# A minibinder against a Bathyarchaeota dehydrogenase

The starting design, a 73-residue minibinder, lay with its second and third helices across strands and a helix of its target. That target was an NAD(FAD)-dependent dehydrogenase, or possibly one domain of it, from an unclassified Candidatus Bathyarchaeota archaeon.

Target: MRRIEVTCILCPVGCRLTVTEEDGEWKVEGYGCRRGLAYGLEEAQNPSRVLITVIPVDDGELPVVPVKTSKPIPKNLLLKASKALAGLRVKAPVRLGQVIARNLLDLDVNIVATRSIKARRDRVEADGQK

Starting binder: GPEKIEIKTKFGTLTLPDADENKNREKYKRFLKKQLKVLGMSKTEKEYSKYIDMMDNEEALLFMIMLAKAINQ

The two are predicted to dock like this:
């Protein structure tokens, strides 16, 4: 038996869905409407993920910058997406929201920095700012 | 025999649980969160906690591999 919990994002109610699978039969509980039912089944059967990873940073106050996909991608593409990113490097400074890679795997999805990384050469004032 | 997964970094060697020990998925998640804190990325760890919590063992292992590779470059 498989069980996942999903928060429905289709309306402000935010129903907490429980989706279970047993012997090939899917069941969704906690939905408030048919759209929530369909959403729960779709997520359980075709899961999607915001990919998170890190990219090495040259000359940065930190050795890597955390990044994420601009929107969820199919879970079954996480490995391929990670491989596509594995050879990338970026030079500091890195700005929050900076696009590191565009149109990942032709999915109309960008890789964006989720933290600013200052350059080491400019760190004298930055060390005081924390 | 079963193999330990070791990833060498310039900050030390990461020893990961054997894939056959997937009942320890919460250990992988805690390890990932700890590594972000060690790198001085506590704000990132907090923001990423929800994404890490959704991971299965394969996803967590993939992230650990990518982290180790990035640090070693």
């Amino acid at each position: 038996m498989r069980r996942i919990e999903v928060t429905c994002i289709l309306c402000p109610v935010g129903c907490r869905l429980t989706v279970t699978e047993e012997d090939g039969e899917w069941k969704v509980e906690g939905y408030g409407c048919r759209r929530g039912l369909a959403y729960g089944l779709e997520e359980a059967q075709n899961p999607s993920r915001v990919l998170i990873t890190v990219i090495p940073v040259d000359d940065g106050e930190l050795p890597v910058v955390p990044v994420k996909t601009s929107k969820p991608i199919p879970k079954n593409l996480l490995l391929k997406a990670s491989k596509a990113l594995a050879g990338l490097r970026v030079k500091a400074p890195v700005r929050l929201g900076q696009v590191i890679a565009r149109n990942l795997l032709d999915l109309d999805v960008n890789i964006v920095a989720t933290r600013s990384i200052k350059a080491r050469r400019d760190r004298v004032e930055a060390d005081g700012q924390k | 025999g079963p193999e330990k997964i070791e990833i060498k970094t310039k900050f030390g060697t990461l020893t990961l649980p054997d894939a056959d020990e997937n009942k320890n998925r919460e250990k992988y998640k805690r390890f990932l969160k700890k590594q972000l804190k060690v790198l001085g990325m506590s704000k990132t760890e907090k923001e990423y906690s929800k994404y890490i919590d959704m991971m299965d063992n394969e996803e967590a292992l993939l992230f650990m591999i990518m982290l180790a590779k990035a640090i070693n470059q």

On binder helix 2, Met41, Thr44 and Tyr48 gathered around target Pro66. On helix 3, Phe63 and Leu67 covered the target strand from Ile52 to Val54, while Leu62 and Met66 faced the target helix from Leu78 to Ala86. All structures and binding changes here came from a model's predictions, not from measurements.

## Helix 3 and the loop before it

Asp56Asn/Leu62Ser came out far behind the starting design in the prediction. Binder Asp56 had formed a salt bridge with target Lys75, and Leu62 had packed against target Leu78, Leu79 and Ser82. The mutant could not be placed reliably, perhaps because a small, polar serine left those leucines uncovered.

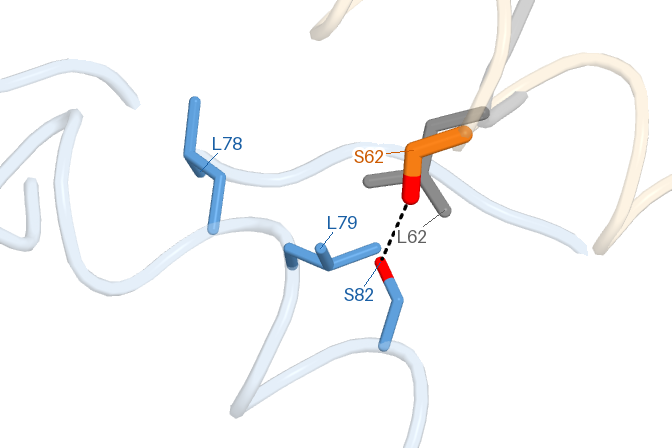
Leu62Ser beside target Leu78, Leu79 and Ser82, with the old side chain gray, the new one orange and target residues blue. In every panel, a dashed line is a polar contact in that particular model; the discussion ignores those that don't recur across predictions.

Predicted affinity was also much lower for Leu62Arg/Met66Leu, which had no dependable binding geometry. Arginine brought a charge to the same hydrophobic patch, and a branched leucine replaced the flexible methionine lying on target Ser82 and Ala86. Either could have spoiled the fit.

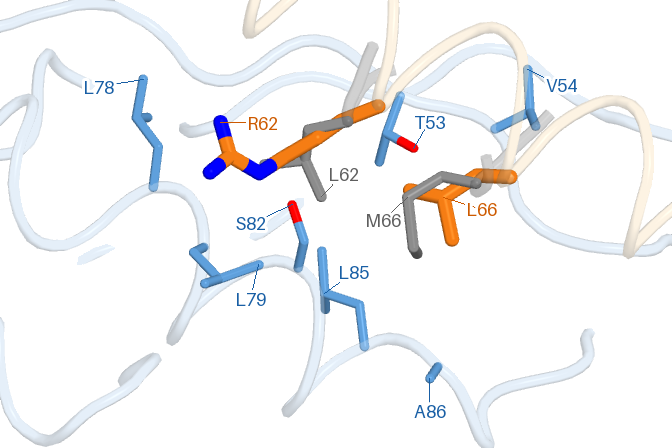
Met66Leu and Leu62Arg with target Thr53, Val54, Leu78, Leu79, Ser82 and Ala86.

## The target strands and neighboring helix

Tyr48Phe/Asp56Asn was expected to enhance affinity and became the current lead. Binder Tyr48 had packed on target Ile52, Pro66 and Thr114, hydrogen-bonding to Thr114 and the Val67 backbone. Phe48, lacking the hydroxyl, rested on target Val54 and Pro66, while Asn56 only grazed target Lys75.

The binder also shifted. Its Leu39 and Met41 reached target Pro63, and Glu47 paired with target Arg115, although Met41 and Thr44 left target Pro66 and Tyr51 left target Val50. The new seating may have outweighed the lost polar bonds. Since Asp56Asn was tolerated here, Leu62Ser looked the likelier cause of its earlier setback.

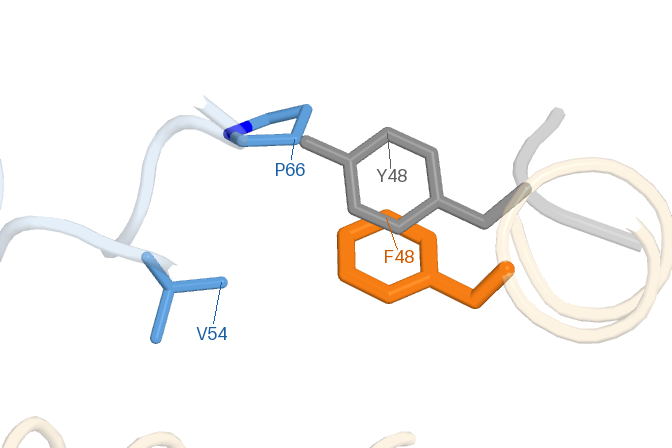
Tyr48Phe with target Val54 and Pro66, the old binder overlaid on the new pose.

Phe11His/Met66Asn was predicted to stabilize the complex further and took over as the current lead, carrying the previous pair forward. Binder position 11, in a loop, made no steady target contact with either side chain. Asn66 kept methionine's contact with target Ala86 and added hydrogen bonds to target Thr53 and to Ser82, including its backbone. An amide suits such hydroxyl-bearing neighbors and probably explained the gain, though it was not tested alone.

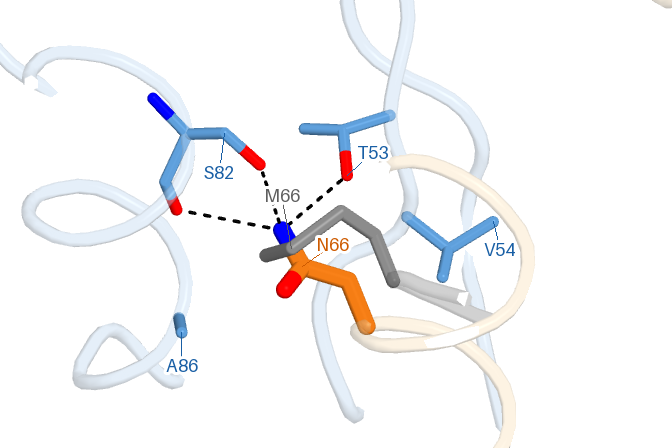
Met66Asn among target Thr53, Val54, Ser82 and Ala86.

## The flanks of the interface

Tyr51Phe/Glu59Met fell far behind the current lead in the prediction. Binder Tyr51 had packed on target Ile52 and Pro66 and hydrogen-bonded to Thr114; phenylalanine retained only Ile52. Met59 still touched target Leu78 but could not reproduce glutamate's salt bridge to target Arg49, and binder Phe48 lost target Val54. Removing these polar anchors probably loosened the fit.

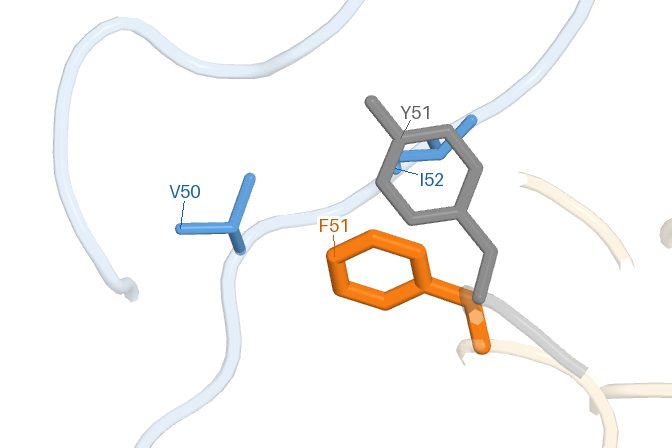
Tyr51Phe near target Val50 and Ile52, the old binder overlaid on the new pose.

Met41Phe/Glu47Pro was expected to reduce affinity sharply, and its placement was uncertain. Binder Met41 had fitted against the target's Leu62, Pro63 and Val64, where a rigid ring might fit less easily. Proline removed the charge that paired with target Arg115 and may also have distorted helix 2.

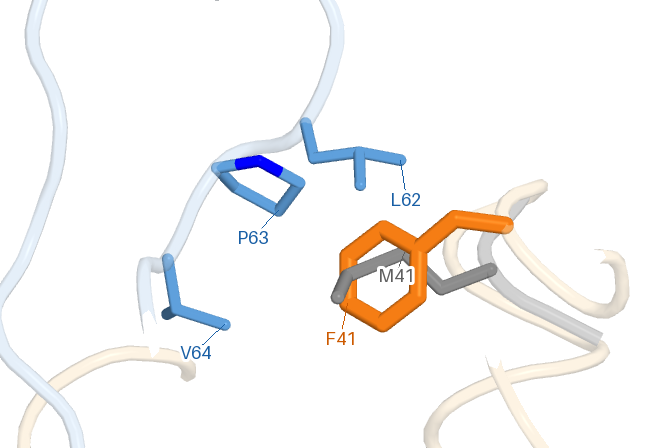
Met41Phe against the target's Leu62, Pro63 and Val64.

## The hydrophobic face of helix 3

For Leu62Met/Ala70Arg, predicted affinity was far lower. Binder Met62 held target Leu78 but not Leu79 or Ser82. Arg70 kept alanine's contact with target Pro56 and extended to Val64, yet binder Leu67 lost target Val54, and Asn66 lost target Ala86 and the Ser82 backbone. The bulky arginine may have displaced this end of the helix.

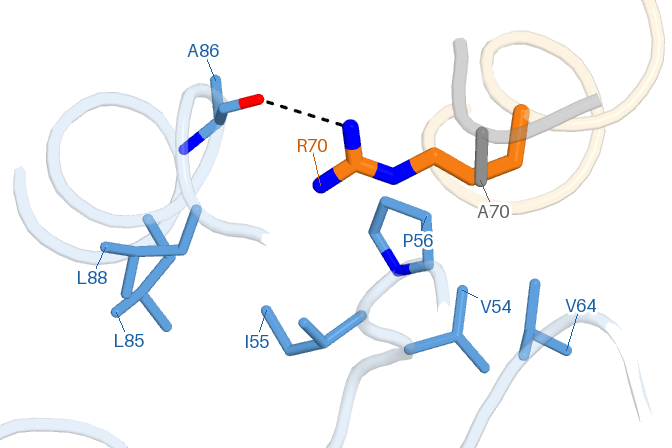
Ala70Arg with target Val54, Pro56, Val64 and Ala86 among its neighbors.

Phe63Lys/Leu67Ile was predicted to destabilize the complex severely, leaving no reliable pose. Binder Phe63 had spanned target Ile52, Thr53 and Val54, with Leu67 also on Val54. Lysine would put a charge on this largely nonpolar strand, and isoleucine, branched nearer the backbone, is less suited to a helix than leucine.

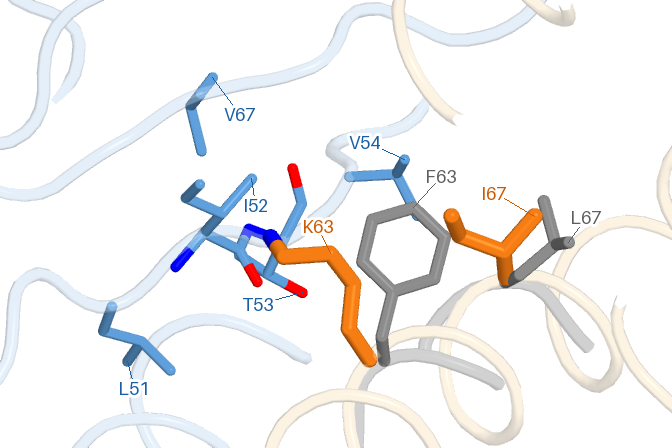
Phe63Lys and Leu67Ile by target Ile52, Thr53 and Val54, the mutant overlaid on the earlier pose.

Leu62His/Phe63Met likewise trailed by a wide margin in the prediction, with no trustworthy placement. Histidine offered a polar ring to target Leu78 and Leu79, and methionine removed the broad aromatic face from target Ile52 to Val54. Both central packing sites may have suffered.

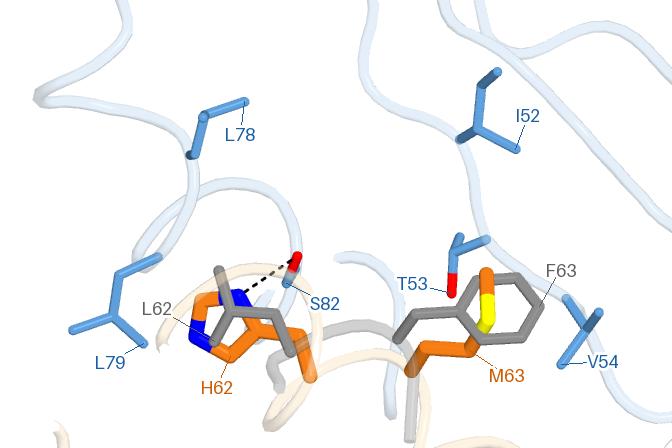
Leu62His and Phe63Met with target Ile52, Thr53, Val54, Leu78, Leu79 and Ser82.

## Helix 2 and its neighbors

Glu47Asp/Tyr51Phe had a much lower predicted affinity. The shorter Asp47 made no salt bridge to target Arg115 and merely brushed target Ile52. Phe51, unable to hydrogen-bond to target Thr114, moved to the target's Leu51 and Leu78. In the shifted pose, binder Met41 traded target Pro63 for Pro66 and Phe48 gained target Ile52, but Met55 lost that isoleucine and Glu59 lost its bridge to target Arg49. The original side chains seemed to help hold the binder in register.

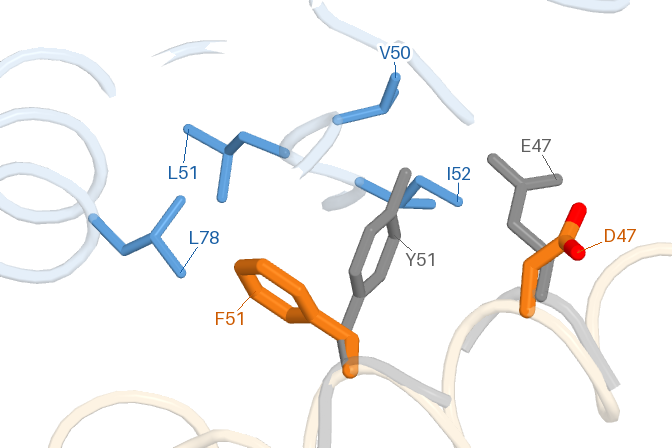
Tyr51Phe and Glu47Asp with target Val50, Leu51, Ile52 and Leu78, the old binder overlaid on the new pose.

Leu39Glu/Glu47Lys was expected to weaken binding greatly and could not be positioned with confidence. Glutamate replaced the helix 1 leucine that had covered target Pro63, while lysine presumably turned attraction to target Arg115 into repulsion.

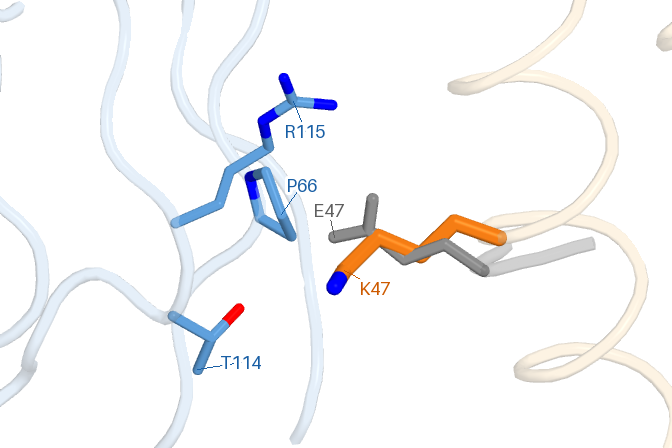
Glu47Lys near target Pro66, Thr114 and Arg115.

With Phe48Asn/Leu62Ala, the complex was predicted to be much less stable, and its geometry was unresolved. Asparagine removed the ring from target Val54 and Pro66, and alanine was probably too short to cover target Leu78 and Leu79. Both mutations gave up hydrophobic bulk.

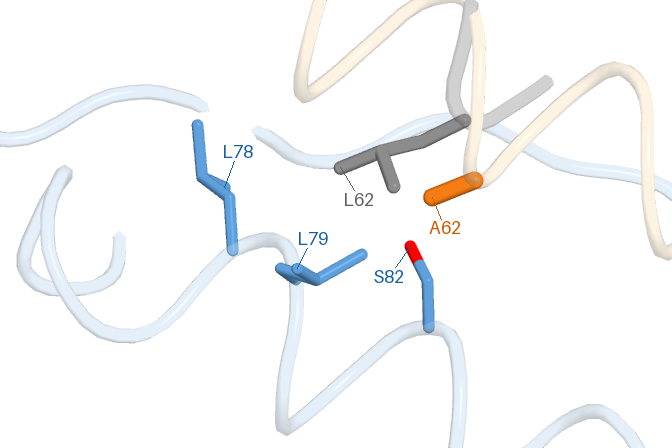
Leu62Ala facing target Leu78, Leu79 and Ser82.

The prediction put Leu39Glu/Tyr51Val far behind as well, without a credible pose. Besides the charge introduced near target Pro63, valine lacked tyrosine's reach across target Ile52 and Pro66 and its hydroxyl for Thr114. Either change could account for the loss.

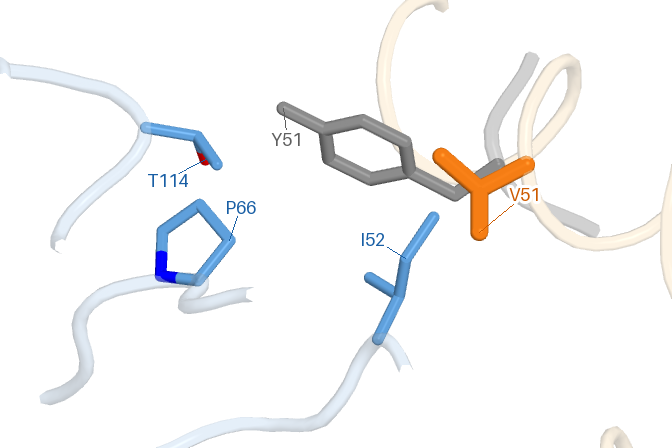
Tyr51Val with target Ile52, Pro66 and Thr114, the mutant overlaid on the earlier pose.

## The central strand and surrounding loops

Lys29Arg/Phe63Met was expected to reduce affinity substantially. Neither residue at binder position 29, in helix 1, steadily touched the target. Met63 kept only target Thr53, giving up Ile52 and Val54. The pose shifted, returning binder Met41 and Thr44 to target Pro66 and Phe48 to target Ile52. Meanwhile Met41 left target Pro63, Glu47 left target Arg115 and Tyr51 left target Pro66. Loss of the aromatic ring was the likelier cause.

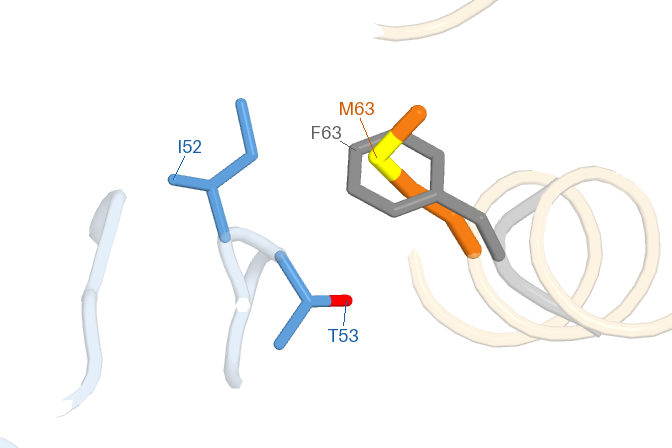
Phe63Met beside target Ile52 and Thr53, the old binder overlaid on the new pose.

Predicted affinity dropped steeply with Leu39Gly/Glu59Asp. Glycine had no side chain to lay on target Pro63. Asp59 preserved the salt bridge to target Arg49 but not glutamate's packing on Arg49 and Leu78. As the binder moved, Phe48 gained target Val64, while Met41 lost the target's Leu62, Pro63 and Val64. Keeping the charge pair was apparently not enough.

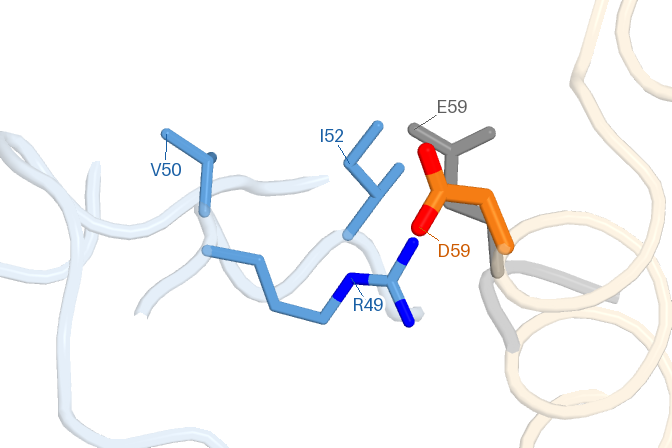
Glu59Asp near target Arg49, Val50 and Ile52, the old binder overlaid on the new pose.

## The ends of the helices

Asn66Leu/Gln73Leu was predicted to be strongly destabilizing and yielded no dependable pose. Binder Asn66 had hydrogen-bonded to target Thr53 and Ser82, and the terminal Gln73 to target Arg89. Leucine side chains can make none of these bonds, which plausibly left the end of helix 3 poorly anchored.

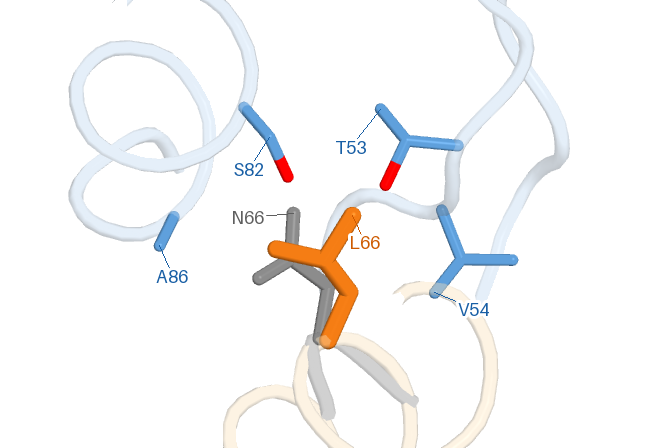
Asn66Leu among target Thr53, Val54, Ser82 and Ala86, the mutant overlaid on the earlier pose.

Thr44Tyr/Ala70Gly came out a long way behind in the prediction. Tyr44 packed on the target's Leu62 and Arg115, which threonine had only skimmed. Gly70, however, lost target Pro56 and scarcely met Val64, and binder Asn66 lost target Ala86 and the Ser82 backbone. Glycine tends to loosen helices, which may have outweighed the added packing.

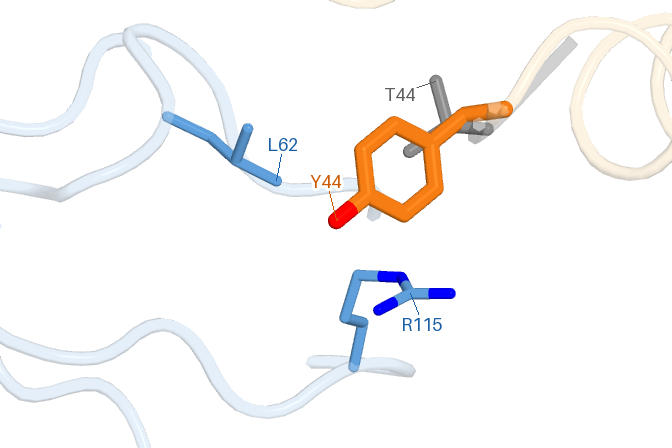
Thr44Tyr against the target's Leu62 and Arg115.

## The interface as a whole

The best design overall was Phe11His/Tyr48Phe/Asp56Asn/Met66Asn. Its predicted affinity was far higher than that of the starting design, and its interface was modelled with confidence.

Final binder: GPEKIEIKTKHGTLTLPDADENKNREKYKRFLKKQLKVLGMSKTEKEFSKYIDMMNNEEALLFMINLAKAINQ

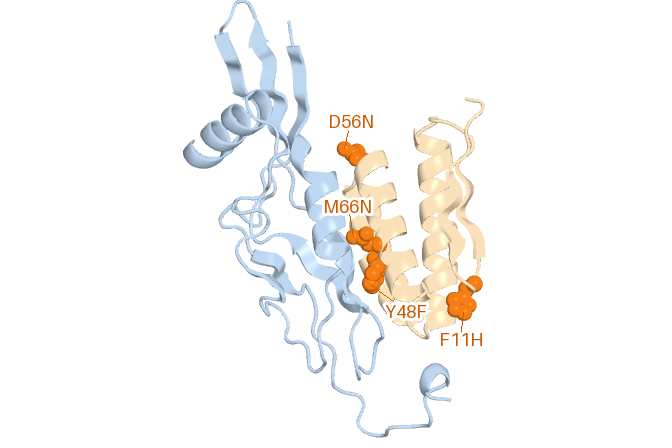
The whole final complex, with the target pale blue, the binder pale orange and side chains that differ from the start as orange spheres.

Because mutations came in pairs, preferences at single positions remained inferences. The predictions favored a hydrophobic center: binder Phe63 and Leu67 on the target's Ile52 to Val54 strand, Leu62 on target Leu78 and Leu79, and Phe48 on target Val54 and Pro66. At the edges, they favored nonpolar Leu39 and Met41 by target Pro63 and a small alanine at position 70 against target Pro56.

Around that center, they favored polar side chains with the reach to meet a partner: Asn66 for target Thr53 and Ser82, Tyr51 for target Thr114, Glu47 for target Arg115 and Glu59 for target Arg49. The changes to avoid, by these predictions, were shrinking or charging the hydrophobic anchors, replacing binder Leu62 even with methionine, shortening the glutamates, removing the Tyr51 hydroxyl, and putting leucine at position 66 or proline or glycine in the contacting helices.